# Reading a nanobody interface, swap by swap

The target is S-adenosylmethionine decarboxylase proenzyme from Pseudonocardia: MHVLADVTDVADPACFDPAFLVDAFHDALREAGTTVRRTLVEEFTPHGTSVMVVLAESHASLHTWPERRTMLIDAFTCGPVSPLPVVEKFAAKLGDCRVEVTRVDRGSGGPEH

The binder is a nanobody that starts as: QVQLVETGGGLVQPGGSLRLSCTASGFAVSDAGMYWVRQAPGKGLEWLSGISVPEDYLSYARSVKGRFTISRDNAKNTLYLQMNSLQPDDTAVYFCVKRDPSGSSPTRYDYWGQGTQVTVSS

Modelled complex:
């Protein structure tokens, strides 16, 4: 399953601190039952941070637009661990915000490739 | 019980340096995301610098990048902020903050020290 989340109207600007993002995203991933293998962090000029995480189960990523009070999340897992709790647990750490989730089923059907 | 005690503040001339210390008890500084925040007179909170637990990722606000350095000493259970090239606009109360992973907002629910005053004037 692949989940895409648009997090908007993030009220607390401290949520955009890159060290907070790394902490909070990793906590959400661990709490959701995923296993982190590797993390890449990129801070952009003039603003914005990307946190890209390789999981044993596949991947998760977080991208921020602080000037728009917006964060974009994608999480993809193969196997029994659902990626949906990642979004829920991460958003709970931000305080006041709005979250819109899209779920995409992947890898269904078709012959072996 | 979580406690944070900031020390090292004081009066310094413009261009000077100070090193702030935050001694922690009730947890290991290596186990929690930690941050420095300041509040200038009559102004809101400014989130200055952080160190994450996984990856030991260091962050800095643009206003202090290149002048301030966050670090920690796990053996002393202490977080540091080295502040160089201080200017009058750096005058504020400086707070050490420990992230609460169960909290719902960094500003509202984290653990804060009582703060230390830094005054930069000639």
């Amino acid at each position: 399953m692949h989940v895409l989340a648009d997090v908007t109207d993030v009220a607390d600007p401290a949520c955009f601190d890159p060290a907070f993002l790394v902490d909070a995203f990793h906590d959400a991933l661990r709490e959701a039952g995923t296993t982190v293998r590797r993390t890449l962090v990129e801070e952009f000029t003039p603003h914005g941070t990307s946190v890209m995480v390789v999981l044993a189960e596949s991947h998760a990523s977080l991208h921020t637009w602080p000037e728009r009070r917006t964060m974009l999340i994608d999480a993809f897992t193969c196997g029994p661990v659902s990626p949906l709790p990642v979004v829920e647990k991460f958003a709970a750490k931000l305080g006041d915000c709005r979250v819109e989730v899209t779920r995409v089923d992947r890898g269904s059907g078709g012959p072996e490739h | 019980q979580v406690q944070l005690v900031e020390t090292g503040g004081g009066l310094v001339q413009p261009g000077g340096s100070l090193r702030l210390s935050c001694t922690a008890s009730g947890f290991a500084v290596s186990d929690a995301g930690m941050y420095w925040v300041r509040q200038a007179p009559g102004k809101g909170l400014e989130w200055l610098s952080g160190i994450s637990v996984p990856e030991d990722y260091l962050s800095y606000a643009r206003s202090v990048k290149g002048r301030f350095t966050i670090s920690r000493d796990n053996a002393k259970n202490t977080l540091y902020l080295q502040m160089n090239s201080l200017q009058p606009d750096d005058t504020a109360v400086y707070f050490c903050v420990k992230r609460d992973p169960s909290g719902s907002s960094p500003t509202r629910y984290d653990y804060w020290g009582q703060g230390t005053q830094v005054t930069v004037s000639s």

The target site is mostly helical. Ala14, Pro18, Ala19, Phe20 and Val22 offer nonpolar surface among the acidic Asp12, Asp17, Asp23 and Asp27. A strand contributes Thr39, Val41 and Glu43, and another helix brings Lys93.

Every structure and binding outcome here comes from computation, not experiment. Each trial alters the parent sequence, meaning the best design so far.

## Trial 1: S52R

Problem: Binder Ser52, in CDR2, rests against target Ala19 and Val22. What happens with arginine?

Solution: Predicted affinity falls sharply, and the swap is dropped. No reliable pose emerges, perhaps because the long side chain lacks room.

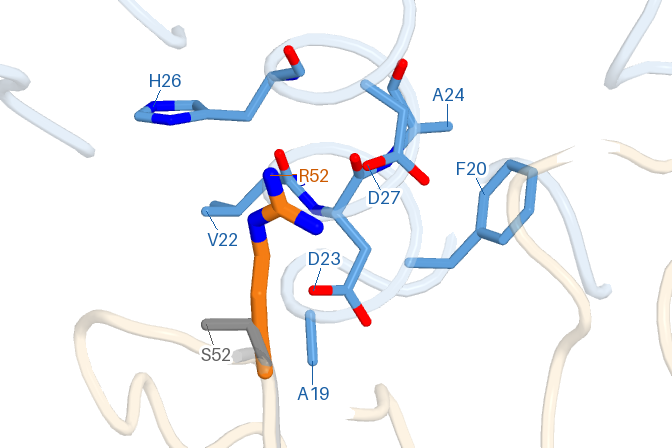
S52R laid onto the parent's pose near target Ala19 and Val22, with the old side chain gray, the new one orange and target residues blue. These views use one predicted model apiece and draw its polar contacts as dashes; the text goes by what most predictions agree on, which may be fewer bonds.

## Trial 2: T107I

Problem: In CDR3, binder Thr107 hydrogen-bonds to target Asp12 through both backbone and side chain. How does nonpolar isoleucine compare?

Solution: It ranks about the same, so the parent sequence stays. Packing against Asp12 and a new hydrogen bond from binder Arg62 to target His47 may offset the lost bonds.

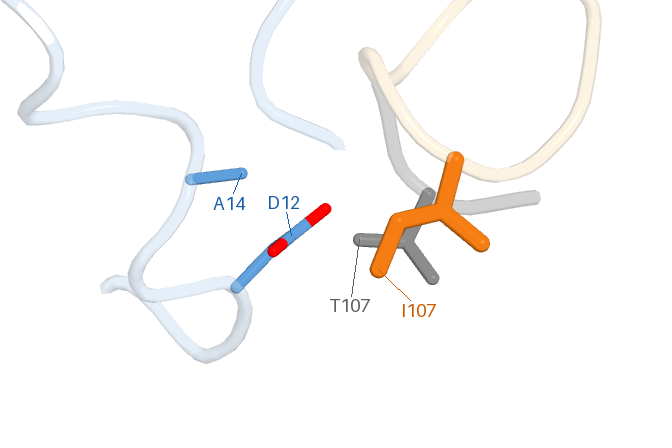
T107I beside target Asp12 and Ala14.

## Trial 3: E55L

Problem: Binder Glu55, in CDR2, lies against target Val22 and Thr39. What does leucine do here?

Solution: The swap is predicted to stabilize the complex and is carried forward. Leucine touches the same two residues, and their methyl groups probably suit a hydrocarbon better than a carboxylate, which is costly to remove from water.

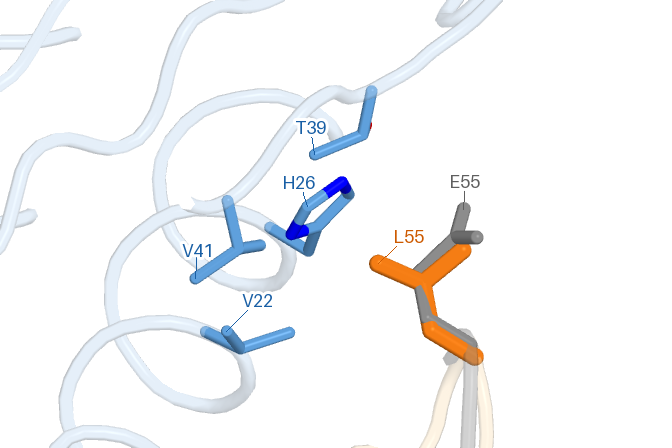
E55L with target Val22, His26, Thr39 and Val41.

## Trial 4: S52E and P106L

Problem: Binder Ser52 meets target Ala19 and Val22, while Pro106 in CDR3 sits against target Asp12, Ala14, Cys15 and Phe20. What if they become glutamate and leucine?

Solution: The pair ranks far lower and is set aside. With no dependable pose, neither swap can be singled out, though crowding at position 52 would fit the arginine result.

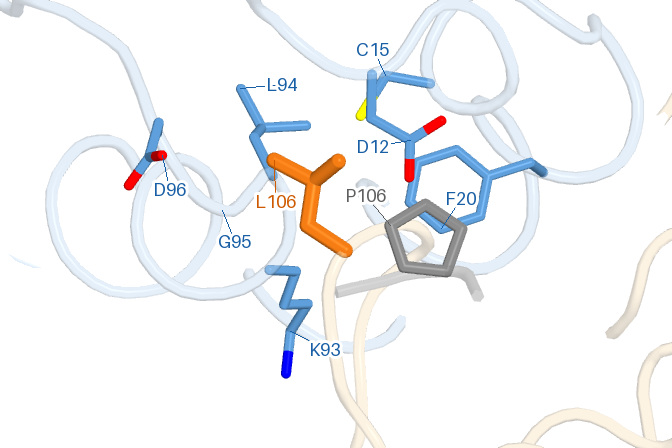
P106L placed on the parent's pose near target Asp12, Cys15 and Phe20.

## Trial 5: I51F and P106F

Problem: Binder Ile51, in CDR2, only grazes target Ala19 and Asp23, whereas binder Pro106 nestles beside target Cys15 and Phe20. How does phenylalanine at both positions fare?

Solution: The modelled interaction gets much weaker, and neither swap is kept. The pose is uncertain. The rings could disturb the nanobody's own packing, the shape of CDR3, or both.

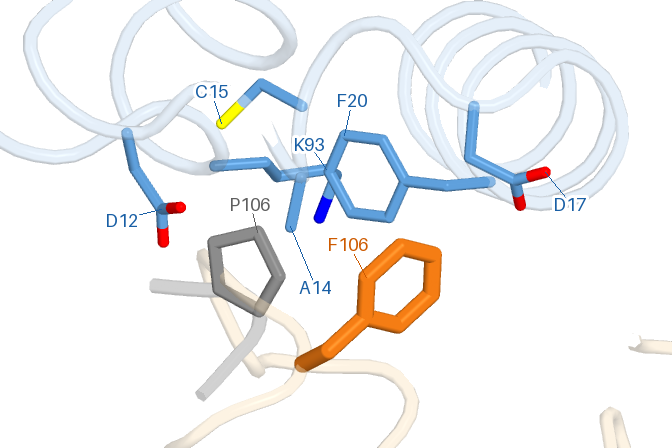
P106F with target Ala14, Cys15 and Phe20.

## Trial 6: S104A

Problem: Binder Ser104, in CDR3, shares a backbone-to-backbone hydrogen bond with target Gly95. What follows a swap to alanine?

Solution: Predicted affinity holds about level, and serine stays. Alanine loses the bond and just brushes target Ala92, suggesting that this contact contributes little.

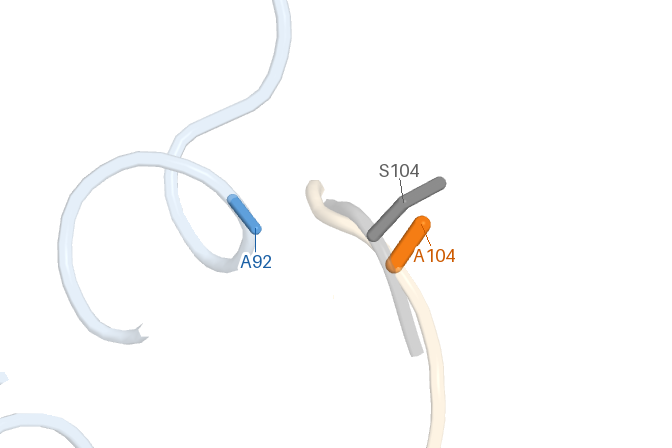
S104A near target Ala92.

## Trial 7: P54A

Problem: Binder Pro54, in CDR2, leans on target His26. What is the effect of alanine?

Solution: Predicted affinity rises, and Ala54 joins the parent sequence. It keeps the His26 contact and adds a backbone hydrogen bond to target Asp23. A likely reason is that alanine has the backbone NH that proline lacks, although other contacts also rearrange, with binder Tyr35 giving up its bond to Asp23.

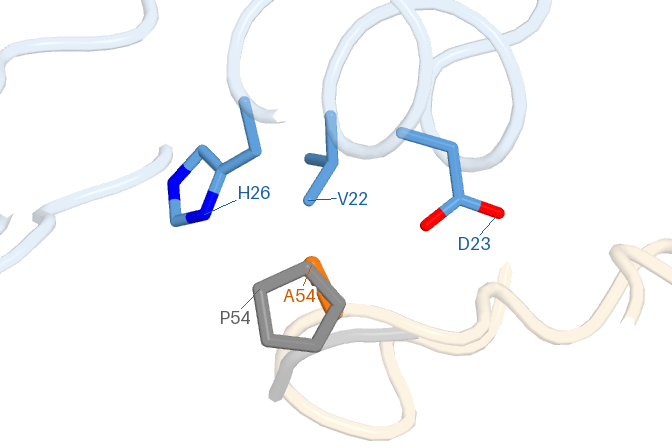
P54A with target Val22, Asp23 and His26.

## Trial 8: V53H and R108W

Problem: Binder Val53, in CDR2, touches target Asp23 and bonds to it through the backbone. Arg108, in CDR3, scarcely reaches target Lys93. What do histidine and tryptophan change?

Solution: The ranking hardly moves, so both are left behind. His53 adds a hydrogen bond to target Asp27, and Trp108 covers target Phe20, Ala24 and Lys93, bonding to the lysine's backbone. The contacts do not explain why these additions bring no gain.

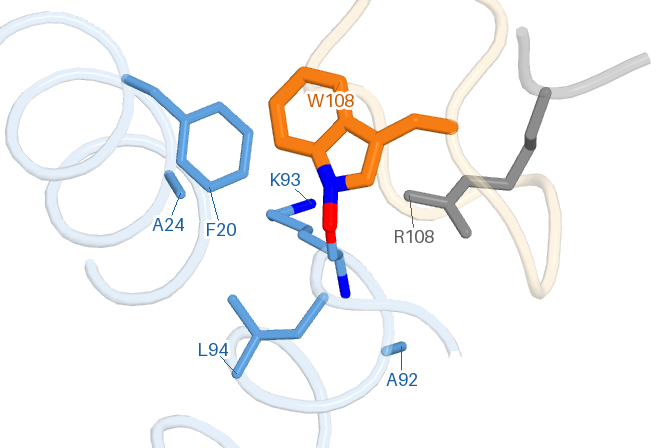
R108W with target Phe20, Ala24 and Lys93.

## Trial 9: S59A

Problem: Binder Ser59, in CDR2, hydrogen-bonds to target Asp17 and touches target Pro18. How does alanine perform?

Solution: This swap is predicted to impair binding and is discarded. Alanine contacts target Pro18 and Ala19 but cannot bond to Asp17, so the hydroxyl appears to matter.

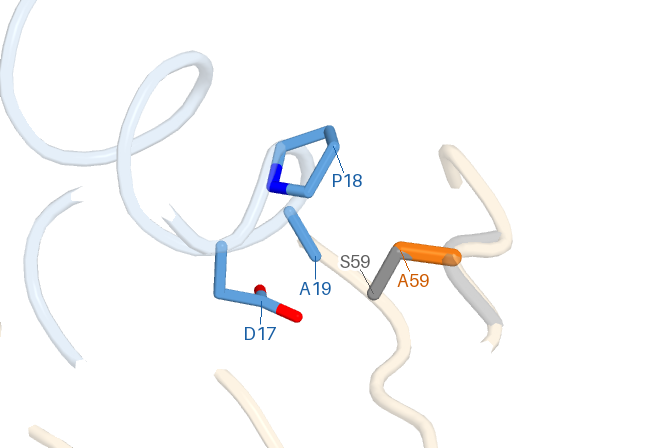
S59A beside target Asp17, Pro18 and Ala19.

## Trial 10: Y35Q

Problem: In CDR1, binder Tyr35 lies against target Asp17 and Phe20 and bonds to the Phe20 backbone. What happens with glutamine?

Solution: The modelled interaction gets weaker, so tyrosine remains. Glutamine bonds to Asp17 but leaves Phe20, while binder Ser52 and Tyr57 lose touch with target Val22. The aromatic ring probably supplies packing that a flexible amide cannot.

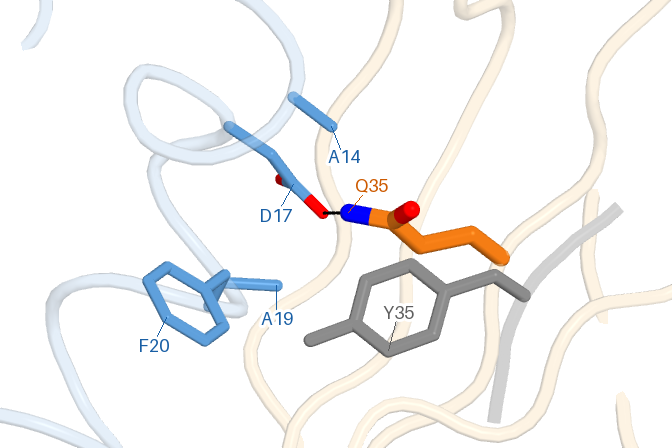
Y35Q with target Asp17, Ala19 and Phe20.

## Trial 11: A54E

Problem: Binder Ala54 touches target His26 and makes a backbone bond to target Asp23. Where does glutamate rank?

Solution: It finishes about even with the parent sequence, which is retained. Glu54 keeps both contacts, reaches target Val22 and forms a salt bridge with target Arg30. The cost of stripping water from the charges may cancel the benefit.

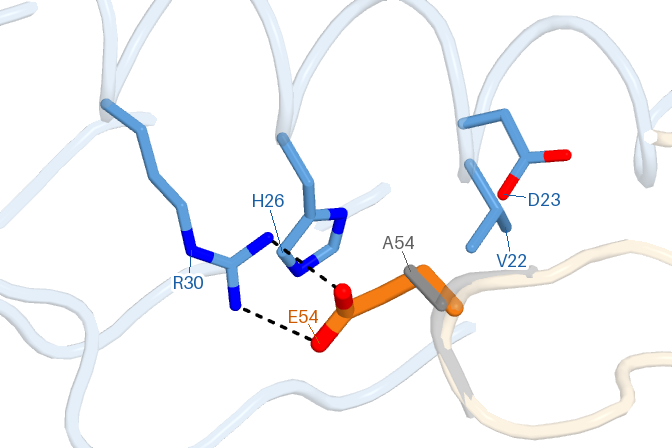
A54E with target Val22, Asp23, His26 and Arg30.

## Trial 12: A54E and Y109S

Problem: Binder Ala54, beside target Asp23 and His26, again becomes glutamate. Tyr109 in CDR3, which has no lasting target contact, becomes serine. What does the combination do?

Solution: It is predicted to improve binding, and both swaps are carried forward. Glu54 makes the same contacts as in trial 11, and Ser109 has no steady partner on the target. The pose shifts, however, and binder Arg99 gains packing against target Asp23 and Ala24, plus a salt bridge with target Asp27. Since A54E alone is neutral, Y109S seems to help indirectly, perhaps by letting CDR3 settle differently. Whether it needs Glu54 is untested.

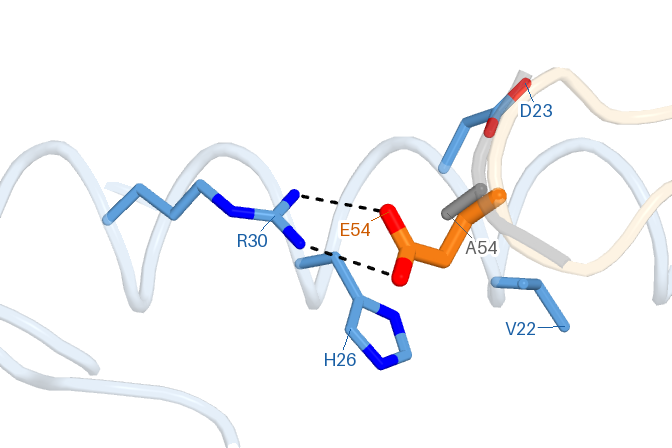
A54E in the double swap, with target Val22, Asp23, His26 and Arg30.

## Trial 13: S59Y

Problem: Binder Ser59 still bonds to target Asp17 and touches target Pro18. What comes of tyrosine here?

Solution: Tyrosine is predicted to destabilize the complex and is not kept. It rests on target Asp17, Pro18 and Glu43 but, like alanine, loses the hydrogen bond. The position seems to need a hydroxyl close to the backbone.

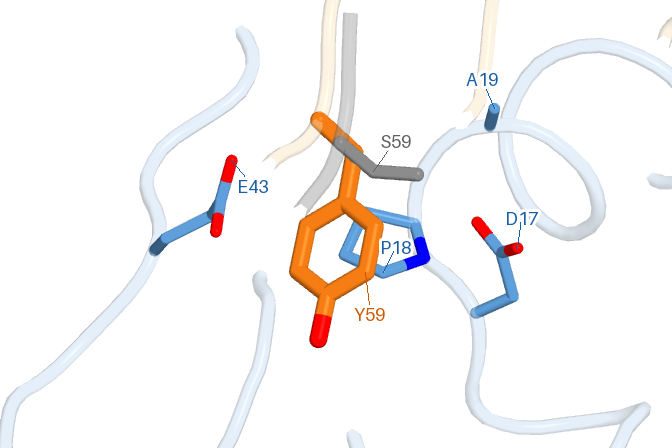
S59Y with target Asp17, Pro18 and Glu43.

## Trial 14: L58R

Problem: Binder Leu58, in CDR2, makes only glancing contact with target Glu43. What does a positive charge do?

Solution: Predicted affinity is essentially unchanged, and leucine stays. Arginine also just skims Glu43 without forming a salt bridge, so this side chain probably lies too far out to matter.

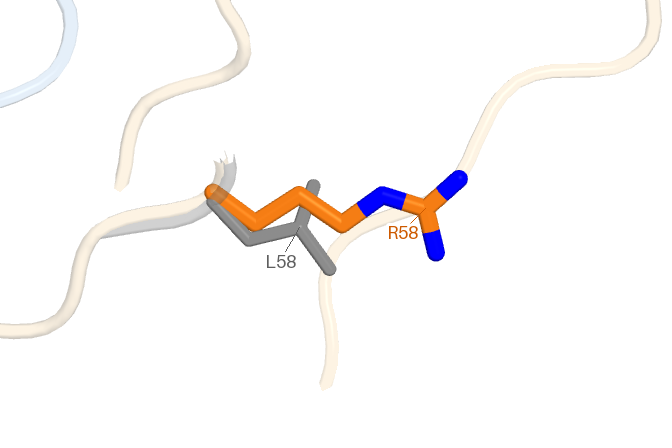
L58R, with no target residue close enough to be drawn.

## Trial 15: S52K

Problem: Binder Ser52 sits against target Ala19 and Val22, within a broadly acidic site. How does lysine fare?

Solution: The variant ranks far lower and is dropped, with no trustworthy pose. Every long side chain tried here, positive or negative, accompanies a large loss, which suggests a shortage of space.

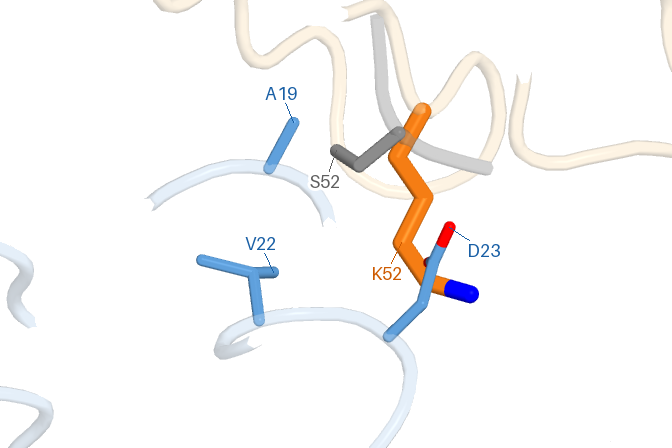
S52K overlaid on the parent's pose near target Ala19, Val22 and Asp23.

## Trial 16: T107S

Problem: Binder Thr107 holds target Asp12 through backbone and side-chain hydrogen bonds. What if it becomes serine?

Solution: The modelled interaction is about as strong as before, and threonine is retained. Serine preserves both bonds, so the methyl group looks dispensable.

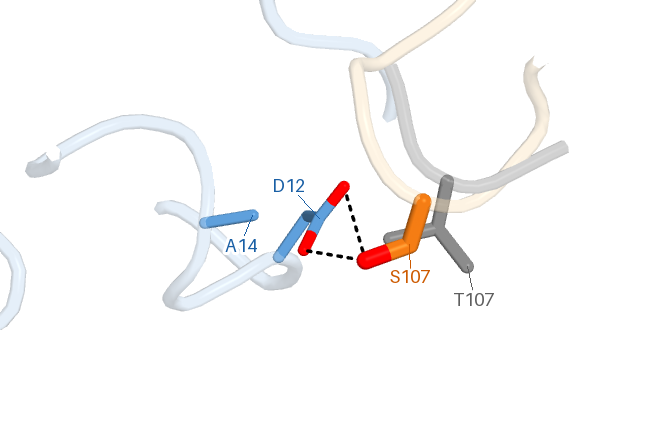
T107S beside target Asp12 and Ala14.

## Trial 17: G33N

Problem: Binder Gly33, in CDR1, lies just within reach of target Asp23. What does an asparagine side chain bring?

Solution: Predicted affinity falls, and glycine stays. Asn33 touches and bonds to Asp23, but binder Arg99 loses its packing on target Asp23 and Ala24, and binder Tyr35 leaves target Phe20. The new side chain may displace more useful contacts.

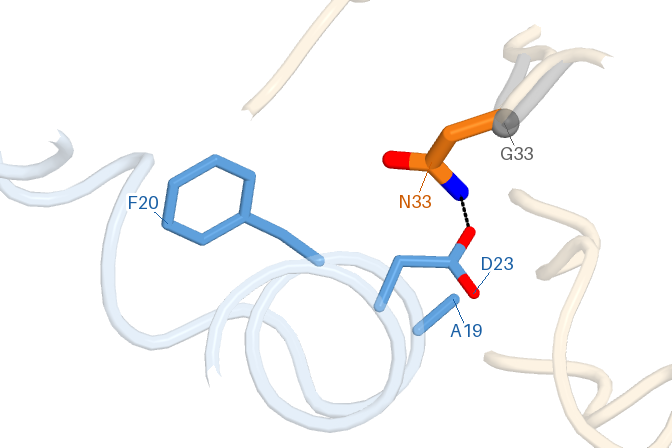
G33N with target Ala19, Phe20 and Asp23.

## The resulting design and its interface

The best design overall comes from trial 12. It differs from the start by P54E, E55L and Y109S, ranks far higher, and has a confidently predicted interface.

Its sequence is: QVQLVETGGGLVQPGGSLRLSCTASGFAVSDAGMYWVRQAPGKGLEWLSGISVELDYLSYARSVKGRFTISRDNAKNTLYLQMNSLQPDDTAVYFCVKRDPSGSSPTRSDYWGQGTQVTVSS

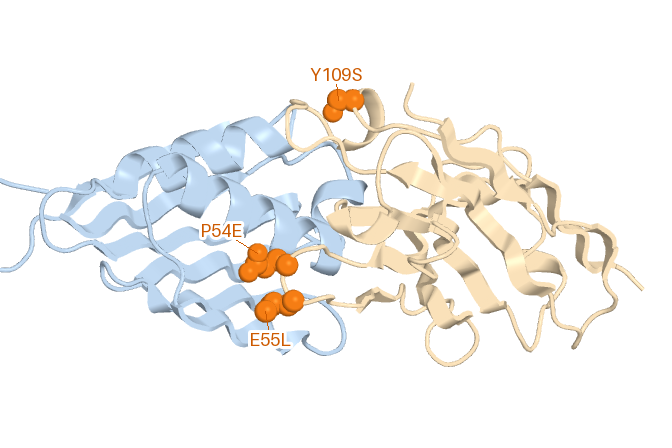
The whole final complex, with the target pale blue, the binder pale orange and side chains that differ from the start as orange spheres.

In CDR2, the predictions favor a small residue at 52, a backbone NH at 54 for target Asp23, a nonpolar side chain at 55 near target Thr39, and serine at 59 for target Asp17. In CDR1, they favor glycine at 33 and an aromatic ring at 35 against target Phe20. Serine is preferred to tyrosine at binder position 109, at least alongside Glu54.

Binder Tyr57, Arg99 and Pro106 also carry much of the modelled interface. Tyr57 spans target Pro18 and Glu43, Arg99 pairs with target Asp27, and Pro106 fits against target Cys15 and Phe20, though none is tested alone. Binder positions 58, 104 and 107 tolerate the swaps tried.

The predictions argue against long charged side chains at 52, losing the hydrogen bond at 59, and adding bulk at 51 and 106 together. They favor a close fit to the target's helical surface, and an added contact does not by itself raise predicted affinity.